# Editing a nanobody against a viral thioredoxin

The target is a thioredoxin from Carpasinavirus, and the binder is a nanobody, a single antibody domain. All the structures and binding effects described here are computed, and none has been measured.

Target sequence: MNTINILDASDFKTEIQTKRVLVDFYKDNCAGCTMQAKALGVVEETLKDIDITILKVKMEDVGEDFFISLGLRQMPTIALFLHGEEVIRVSGYHSPIAISRLIDAHLISITL

Starting nanobody: EVQLVESGGGLVQAGGSLRLSCVASGIIDNLDAMAWYRQPPGNERDWVATILDGRIRYADSVKGRFTVSRDNAKNTLYLQMNSLEPEDTATYYCWDTDRFIWGQGTLVTVSS

Computed backbone of the complex, before any changes:
């Protein structure tokens, strides 16, 4: 896994075009966001050999208008992108195991 | 609430083996999001191993010597430690990675 801190909207638009992307949308003064960062840390360490890019997107860095344009109403929000297309968005805190299962279901092909 | 109780620590000679147990009590789904840490005397806690949704990772210093396993019927996480070295001397902790809960620790002393 590779983690990138997004500083503006143009970088976000570029980075979501890669193969497999997980986005953590967050803001300051957000206890759930702090917990979400900790949960992502566990996932990053455990799944570090999996080819997924993690984008850290802070409202204060990219602008509140940008968050509104994406329809972001609740922080934190996790969104998964596959080849530039959003495949799922989940609002609120998600635990390490919940994130691991989202990755498996939406970013990693499994044999049924 | 979840409580974690480690046991199985003790004094062992170098080259020996120990099996640590971590019994989870309270409301718990399963042992799919757990870790082992250790704190050598006078040092910070070091990561040993993590299990997250069927993926297991080990620190390089213990890989090949330590094995994580679990018995969900007993709500017990195990750490099998083989080929112990004096550098393995530490208090060993289990950690619930989803809930961020520590056990009380169990002391392992490896003598030369």
């Amino acid at each position: 896994m590779n983690t990138i801190n997004i500083l503006d909207a143009s970088d976000f638009k570029t980075e979501i075009q890669t193969k497999r992307v997980l986005v953590d949308f967050y803001k300051d003064n957000c206890a759930g966001c702090t917990m979400q960062a900790k949960a992502l840390g566990v996932v990053e360490e455990t799944l570090k050999d999996i080819d997924i890019t993690i984008l850290k997107v802070k409202m204060e860095d990219v602008g509140e208008d940008f968050f509104i344009s994406l329809g972001l109403r609740q922080m934190p929000t996790i969104a998964l992108f596959l080849h530039g297309e959003e495949v799922i968005r989940v609002s609120g805190y998600h635990s390490p195991i919940a994130i691991s299962r989202l990755i498996d279901a939406h970013l990693i092909s499994i044999t049924l | 609430e979840v409580q974690l109780v480690e046991s199985g620590g003790g004094l062992v000679q170098a080259g020996g083996s120990l099996r640590l147990s971590c019994v989870a009590s309270g409301i718990i789904d399963n042992l799919d999001a757990m870790a082992w840490y250790r704190q050598p005397p006078g040092n910070e806690r070091d990561w040993v191993a993590t299990i997250l949704d069927g993926r297991i990772r080990y620190a390089d210093s213990v890989k090949g010597r330590f094995t994580v396993s679990r018995d969900n019927a007993k709500n017990t996480l195990y750490l099998q430690m083989n080929s112990l070295e004096p550098e393995d001397t530490a208090t060993y902790y289990c950690w619930d990675t989803d809930r961020f809960i520590w056990g009380q620790g169990t002391l392992v002393t490896v003598s030369s």

The site is mostly helical. One stretch of the target runs from Met35 past Val42, Glu45 and Thr46 to Leu47, then enters a loop at Lys48. Another leads from Ser95 into a helix carrying Pro96, Ile97, Ser100, Arg101 and Asp104.

Residues are numbered sequentially along each chain, without an antibody numbering scheme. Every edit is to the nanobody, and each mutant is compared with the parent sequence, meaning the best design so far.

## Mutant 1: D32E/R55Y/D98K

In the nanobody, Asp32 of CDR1 touches target Ile97 and forms a salt bridge with target Arg101. Arg55 of CDR2 rests on target Leu47 and pairs with target Asp104, while Asp98 of CDR3 hydrogen-bonds to the target's Ser95 and Ile97 backbone.

The result is a large predicted loss, with no reliable placement on the target. Removing one ion pair and reversing the charge at position 98 are both plausible causes.

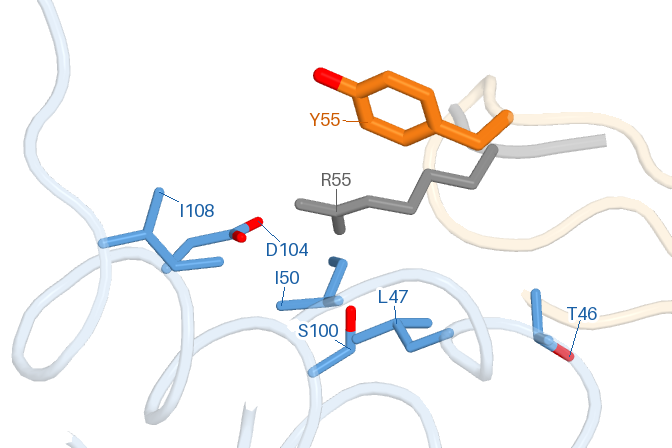
R55Y near target Leu47 and Asp104, with the old side chain gray, the new one orange and target residues blue. Here and below, any dashes link polar atoms that lie close in one sampled model; a bond that most other predictions lack is treated as absent in the text.

## Mutant 2: D32N/R55Y/D98K

The same nanobody positions change, but Asp32, the partner of target Arg101, now becomes a neutral amide.

Again the predicted loss is large and the binding mode uncertain. Suspicion falls on the shared R55Y and D98K, though neither is isolated.

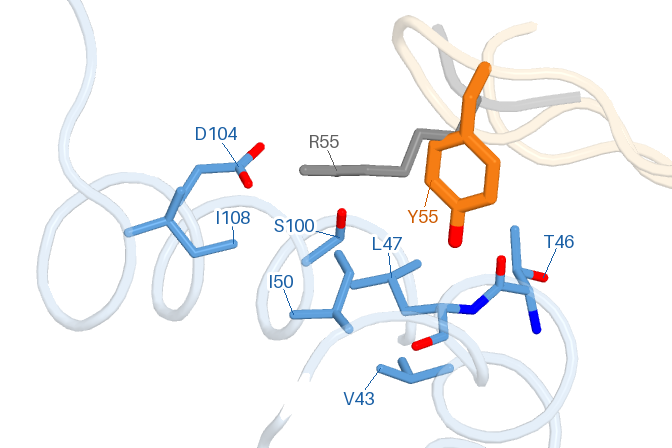
R55Y among target Thr46, Leu47, Ser100 and Asp104.

## Mutant 3: D98M

Nanobody Asp98 lies against target Ile97, bonding to its backbone and to neighboring Ser95.

Methionine brings a large predicted loss, and the complex becomes ill-defined. The exposed backbone NH groups at the start of a helix favor oxygen acceptors, so a thioether is probably a poor substitute here.

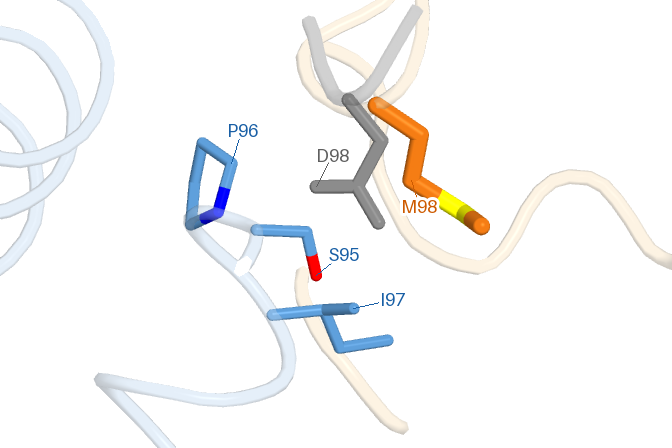
D98M beside target Ser95, Pro96 and Ile97.

## Mutant 4: D32V/L52M/R55Y

Nanobody Leu52 nestles among target Val43, Thr46, Pro96, Ile97 and Ser100. The nanobody's Asp32 and Arg55 pair with target Arg101 and Asp104, respectively.

This combination gives a large predicted loss and no dependable pose. It removes both salt bridges while reshaping a central hydrophobic side chain, so the blame cannot be divided.

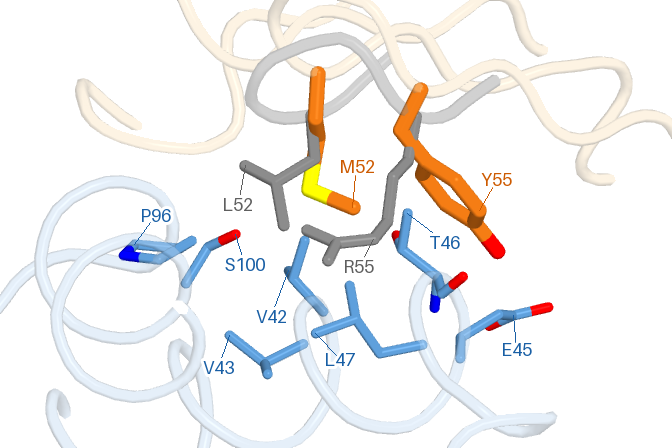
L52M and R55Y near target Val43, Thr46, Leu47 and Pro96.

## Mutant 5: T97K

Thr97, in the nanobody's CDR3, sits against target Val42.

A large predicted loss follows, and the nanobody no longer docks convincingly. A long, charged lysine probably fits badly where a compact side chain meets a nonpolar surface.

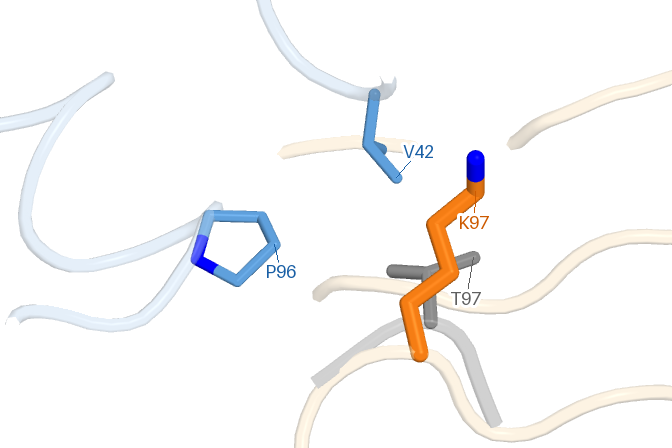
T97K next to target Val42 and Pro96.

## Mutant 6: D32M/A33G/D53N

The nanobody's Asp32 and Asp53 both touch target Ile97 and pair with target Arg101, and Asp53 also lies near the like-charged target Asp104. Nanobody Ala33 only grazes target Ile97.

Together the edits give a predicted gain and become the parent sequence. Met32 keeps the contact with target Ile97, and Gly33 still grazes it. Asn53 meets target Ser100 and Arg101 and hydrogen-bonds to target Asp104. Elsewhere, nanobody Trp95 reaches target Val42, and nanobody Thr97 reaches target Pro96. Closer packing and less repulsion may outweigh the lost salt bridges, but no single edit can be credited.

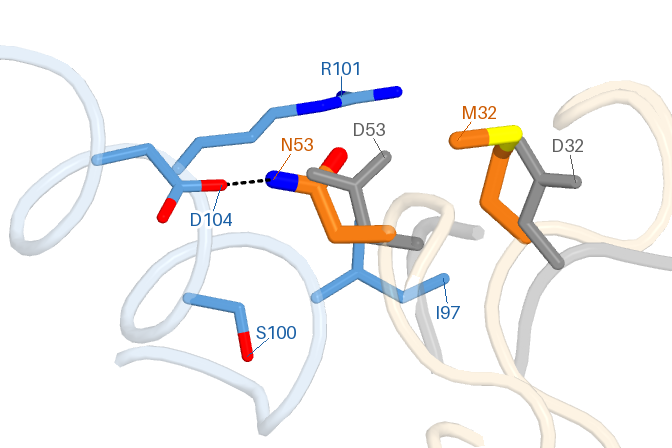
D53N and D32M with target Ile97, Ser100, Arg101 and Asp104.

## Mutant 7: D29T/L52R/R55V

Nanobody Asp29 touches target Ile97 in the current parent. The nanobody's Leu52 sits between target Thr46 and Pro96, and its Arg55 pairs with target Asp104.

The predicted loss is large, with no clear docking arrangement. Putting a charge in the leucine's largely nonpolar niche could be costly, as could giving up the salt bridge.

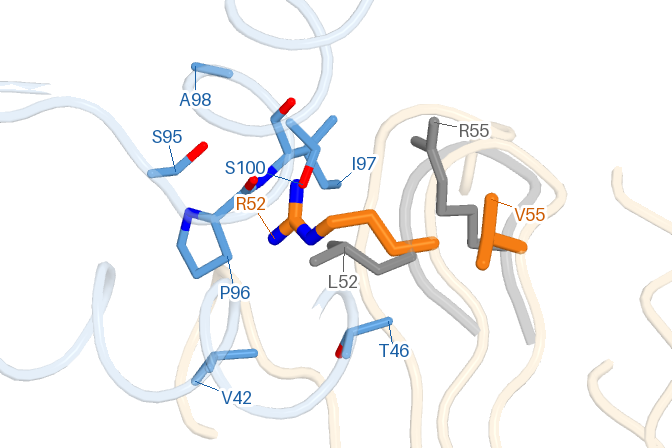
L52R and R55V with target Thr46, Pro96, Ile97 and Ser100.

## Mutant 8: L52S/D98E/R99E

Here the nanobody's Leu52, wedged between the target helices, shrinks to serine. Its Asp98, bonded to target Ser95 and Ile97, lengthens, and its Arg99, which has no consistent target contact, reverses charge.

No trustworthy complex emerges, and the predicted loss is large. Serine may leave the leucine's space unfilled, although the other edits cloud that reading.

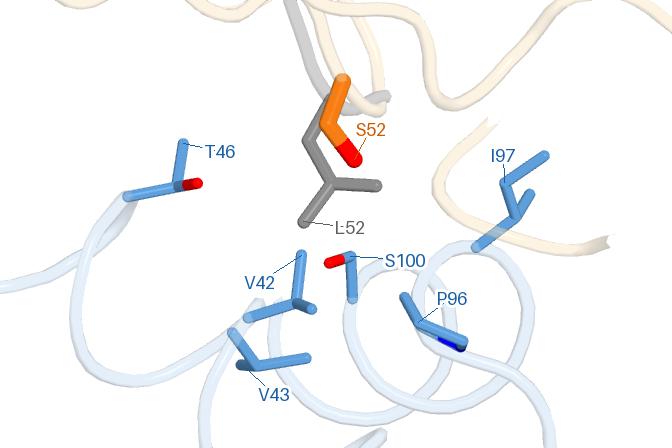
L52S among target Val43, Thr46, Pro96, Ile97 and Ser100.

## Mutant 9: N53D/D98E

Nanobody Asn53, which hydrogen-bonds to target Asp104, returns to aspartate. Nanobody Asp98, bonded to the target's Ser95 and Ile97 backbone, grows by one methylene.

The pair yields a predicted gain and is carried forward. Asp53 recovers its salt bridge with target Arg101, despite the nearby target Asp104. Glu98 preserves the hydrogen bonds, and nanobody Trp47 now touches target Glu45. Either edit could be responsible, but the glutamate is evidently tolerated, which points to L52S or R99E in the previous mutant.

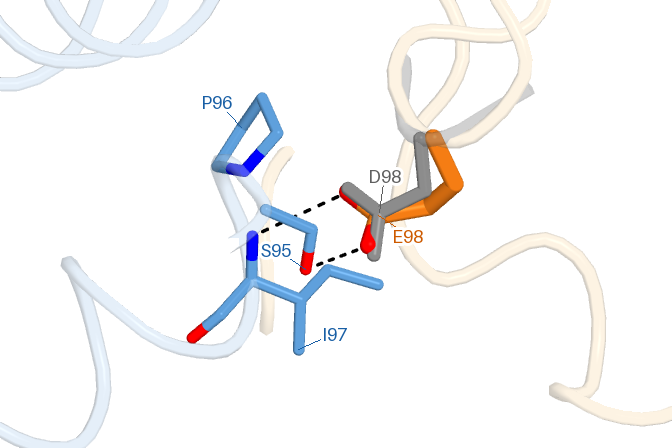
D98E beside target Ser95, Pro96 and Ile97.

## Mutant 10: R55V/R57A

Nanobody Arg55 contacts target Leu47 and Asp104. Nanobody Arg57 hydrogen-bonds to the target's Glu45 backbone and lies along its Thr46 and like-charged Lys48.

Shortening both produces a large predicted loss and leaves the pose unresolved. Valine and alanine probably cannot reach the surface that the arginines covered.

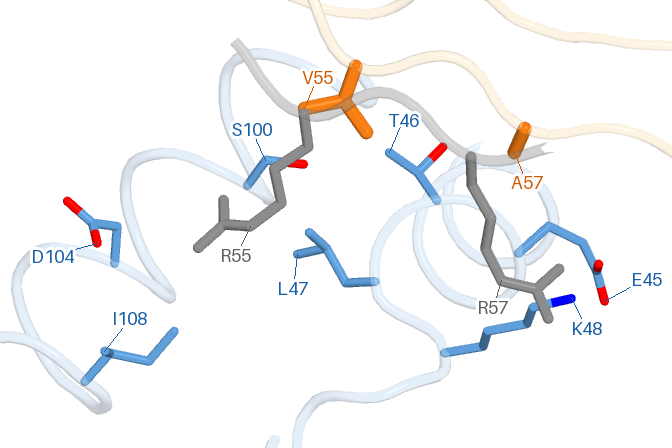
R57A and R55V near target Glu45, Thr46, Leu47, Lys48 and Asp104.

## Mutant 11: R55N

This edit changes only nanobody Arg55, which leans on target Leu47 and pairs with target Asp104.

The outcome is a predicted loss. Asn55 still touches target Leu47, but the salt bridge is gone, and moving nanobody Asp53 away from target Asp104 does not compensate. The positive charge appears useful, consistent with the losses in the earlier mutants that replaced it.

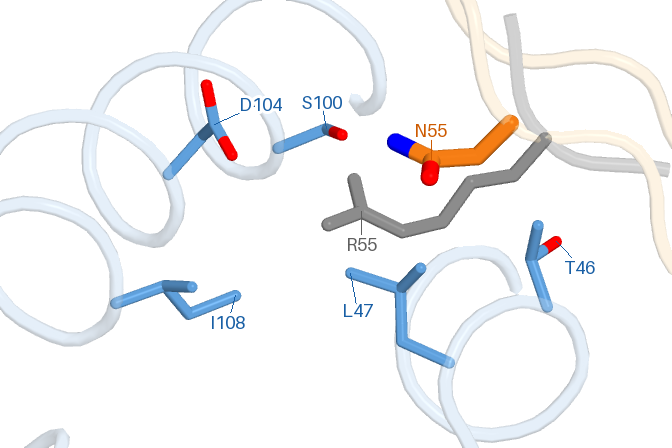
R55N with target Thr46, Leu47 and Asp104.

## Mutant 12: D53Y/F100G

Nanobody Asp53 touches target Ile97 and pairs with target Arg101. In CDR3, nanobody Phe100 covers target Met35, Lys38 and Ala39.

These edits lead to a predicted loss, and the nanobody shifts. Tyr53 touches the same target residues without a salt bridge, while Gly100 merely brushes target Val42. The nanobody's Tyr37 and Trp47 find new contacts, but its Leu52 leaves target Val43 and Thr46. Losing the aromatic ring, the ion pair or both may loosen the fit.

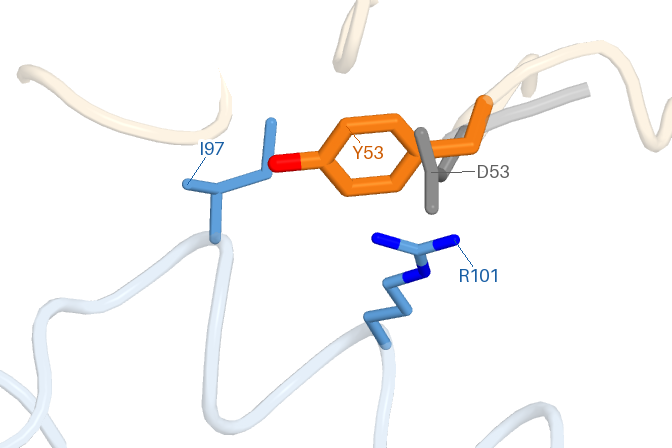
D53Y beside target Ile97 and Arg101.

## Mutant 13: T50Q/F100L

Nanobody Thr50 only skims target Val42, Glu45 and Thr46, whereas nanobody Phe100 lies on target Met35, Lys38 and Ala39.

This time the predicted loss is large. Gln50 hydrogen-bonds to the target's Thr46 and Val42 backbone, but Leu100 makes no lasting contact. Nanobody Arg57 also loses its bond to target Glu45, and nanobody Thr97 leaves target Pro96. The new hydrogen bonds apparently cannot repay the lost contacts, and the longer glutamine may itself disturb the fit.

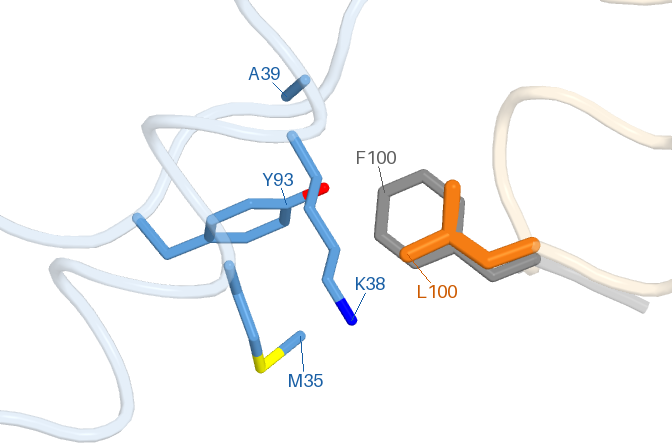
F100L near target Met35, Lys38, Ala39 and Tyr93.

## Mutant 14: T50Q/E98Q

Nanobody Thr50, in light contact around target Thr46, again becomes glutamine. So does nanobody Glu98, which bonds to the target's Ser95 and Ile97 backbone.

The mutant shows a large predicted loss and cannot be placed with confidence. A neutral amide may suit the start of the helix less well than a carboxylate, but T50Q is also a suspect.

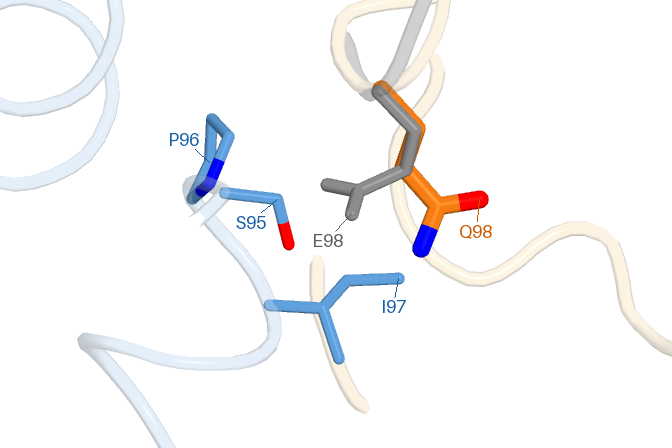
E98Q beside target Ser95, Pro96 and Ile97.

## Mutant 15: L52Y/R57H

The nanobody's Leu52 occupies the niche by target Pro96 and Ile97, and its Arg57 runs past target Glu45, Thr46 and Lys48.

Rings at both positions bring a large predicted loss, with no settled pose. Tyrosine may be too bulky for the leucine's space, though the histidine's share is unknown.

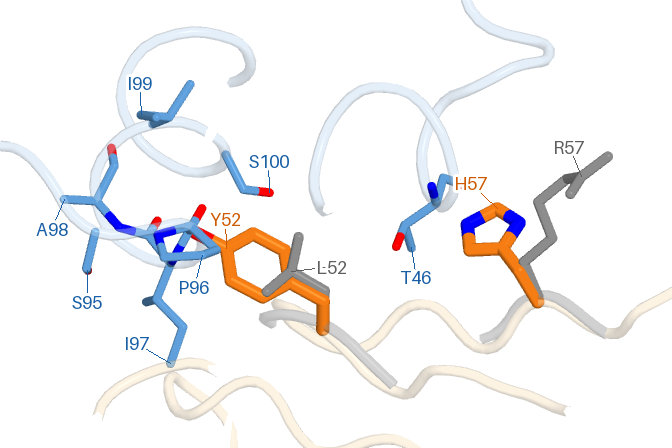
L52Y and R57H with target Thr46, Pro96, Ile97 and Ser100.

## Mutant 16: R57Y

Nanobody Arg57 bonds to the target's Glu45 backbone and touches its Thr46, while holding a positive charge close to target Lys48.

Tyrosine delivers a predicted gain and joins the parent sequence. Its ring lies on target Thr46 and Leu47. In the nanobody framework, Tyr37 now hydrogen-bonds to target Glu45 and Trp47 meets target Thr46. Nanobody Leu52 gives up target Val43, and nanobody Arg55 gives up target Leu47. The benefit probably comes from removing the repulsion while keeping a side chain large enough to cover the helix end.

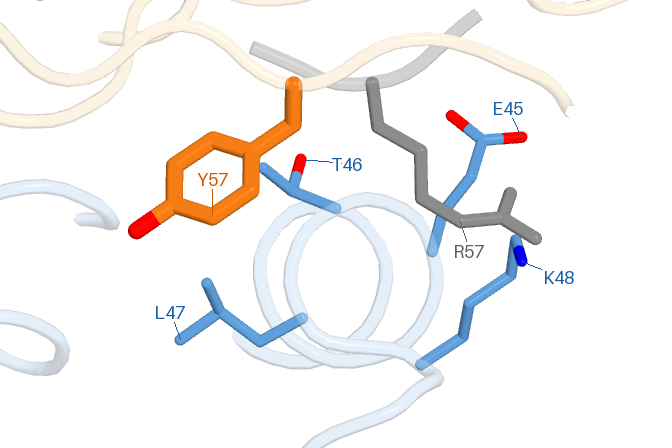
R57Y with target Glu45, Thr46, Leu47 and Lys48.

## Mutant 17: Y57R/T97F/F100G

Nanobody Tyr57, on target Thr46 and Leu47, reverts to arginine. Nanobody Thr97 touches target Val42 and Pro96, and nanobody Phe100 covers target Met35, Lys38 and Ala39.

A large predicted loss results, without a credible pose. The reversion undoes a favorable edit, Phe97 may crowd its neighbors, and Gly100 has no side chain to cover its patch.

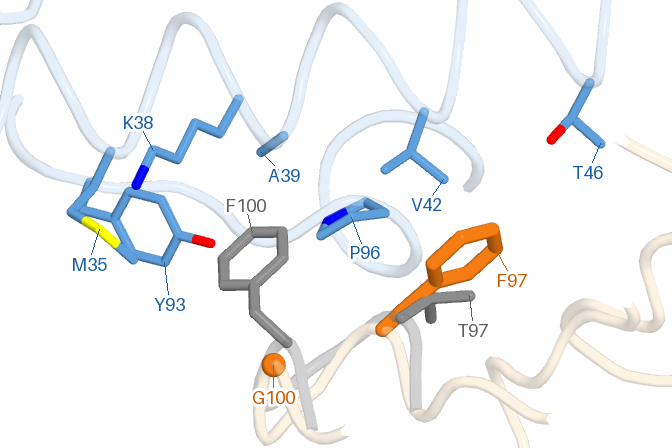
F100G and T97F with target Met35, Lys38, Ala39, Val42 and Pro96.

## What this target wants from a binder

The best design is mutant 16, which differs from the start by D32M/A33G/R57Y/D98E. It shows a large predicted gain over the starting nanobody, and its interface is modelled with confidence.

Final nanobody: EVQLVESGGGLVQAGGSLRLSCVASGIIDNLMGMAWYRQPPGNERDWVATILDGRIYYADSVKGRFTVSRDNAKNTLYLQMNSLEPEDTATYYCWDTERFIWGQGTLVTVSS

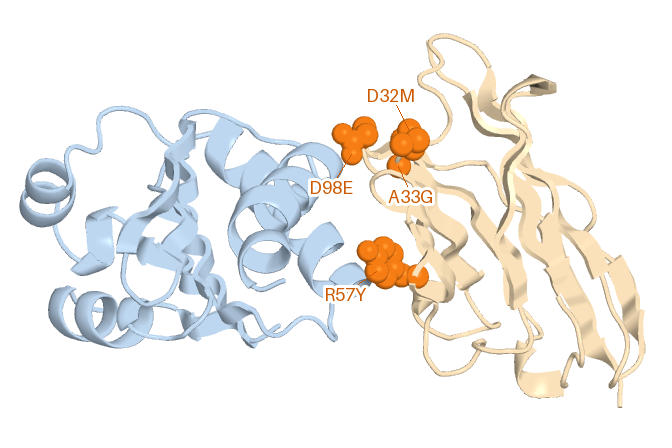
The final complex, with the target pale blue, the nanobody pale orange and the side chains that differ from the start as orange spheres.

The predictions favor a nonpolar center. The nanobody's Leu52 fits among target Thr46, Pro96, Ile97 and Ser100, while its Trp95 and compact Thr97 cover target Val42. Aromatic rings suit the edges, with nanobody Phe100 on target Met35, Lys38 and Ala39, and nanobody Tyr57 on target Thr46 and Leu47. The evidence for Leu52 and Phe100 comes from combined edits, so it is less direct.

Around that center, the predictions favor matched polar partners: a carboxylate at nanobody position 98 for the target's Ser95 and Ile97 backbone, and arginine at nanobody position 55 for target Asp104. Nanobody Asp53 pairs with target Arg101, although asparagine also appears in an improved design. The framework contributes too, with Tyr37 and Trp47 at target Glu45, and Asp60 paired with target Lys48.

On the nanobody, the predictions argue against methionine at 98, lysine at 97, loss of the charge at 55, and arginine at 57 beside target Lys48. More tentatively, they discourage replacing Leu52, shrinking Phe100 or putting glutamine at position 50.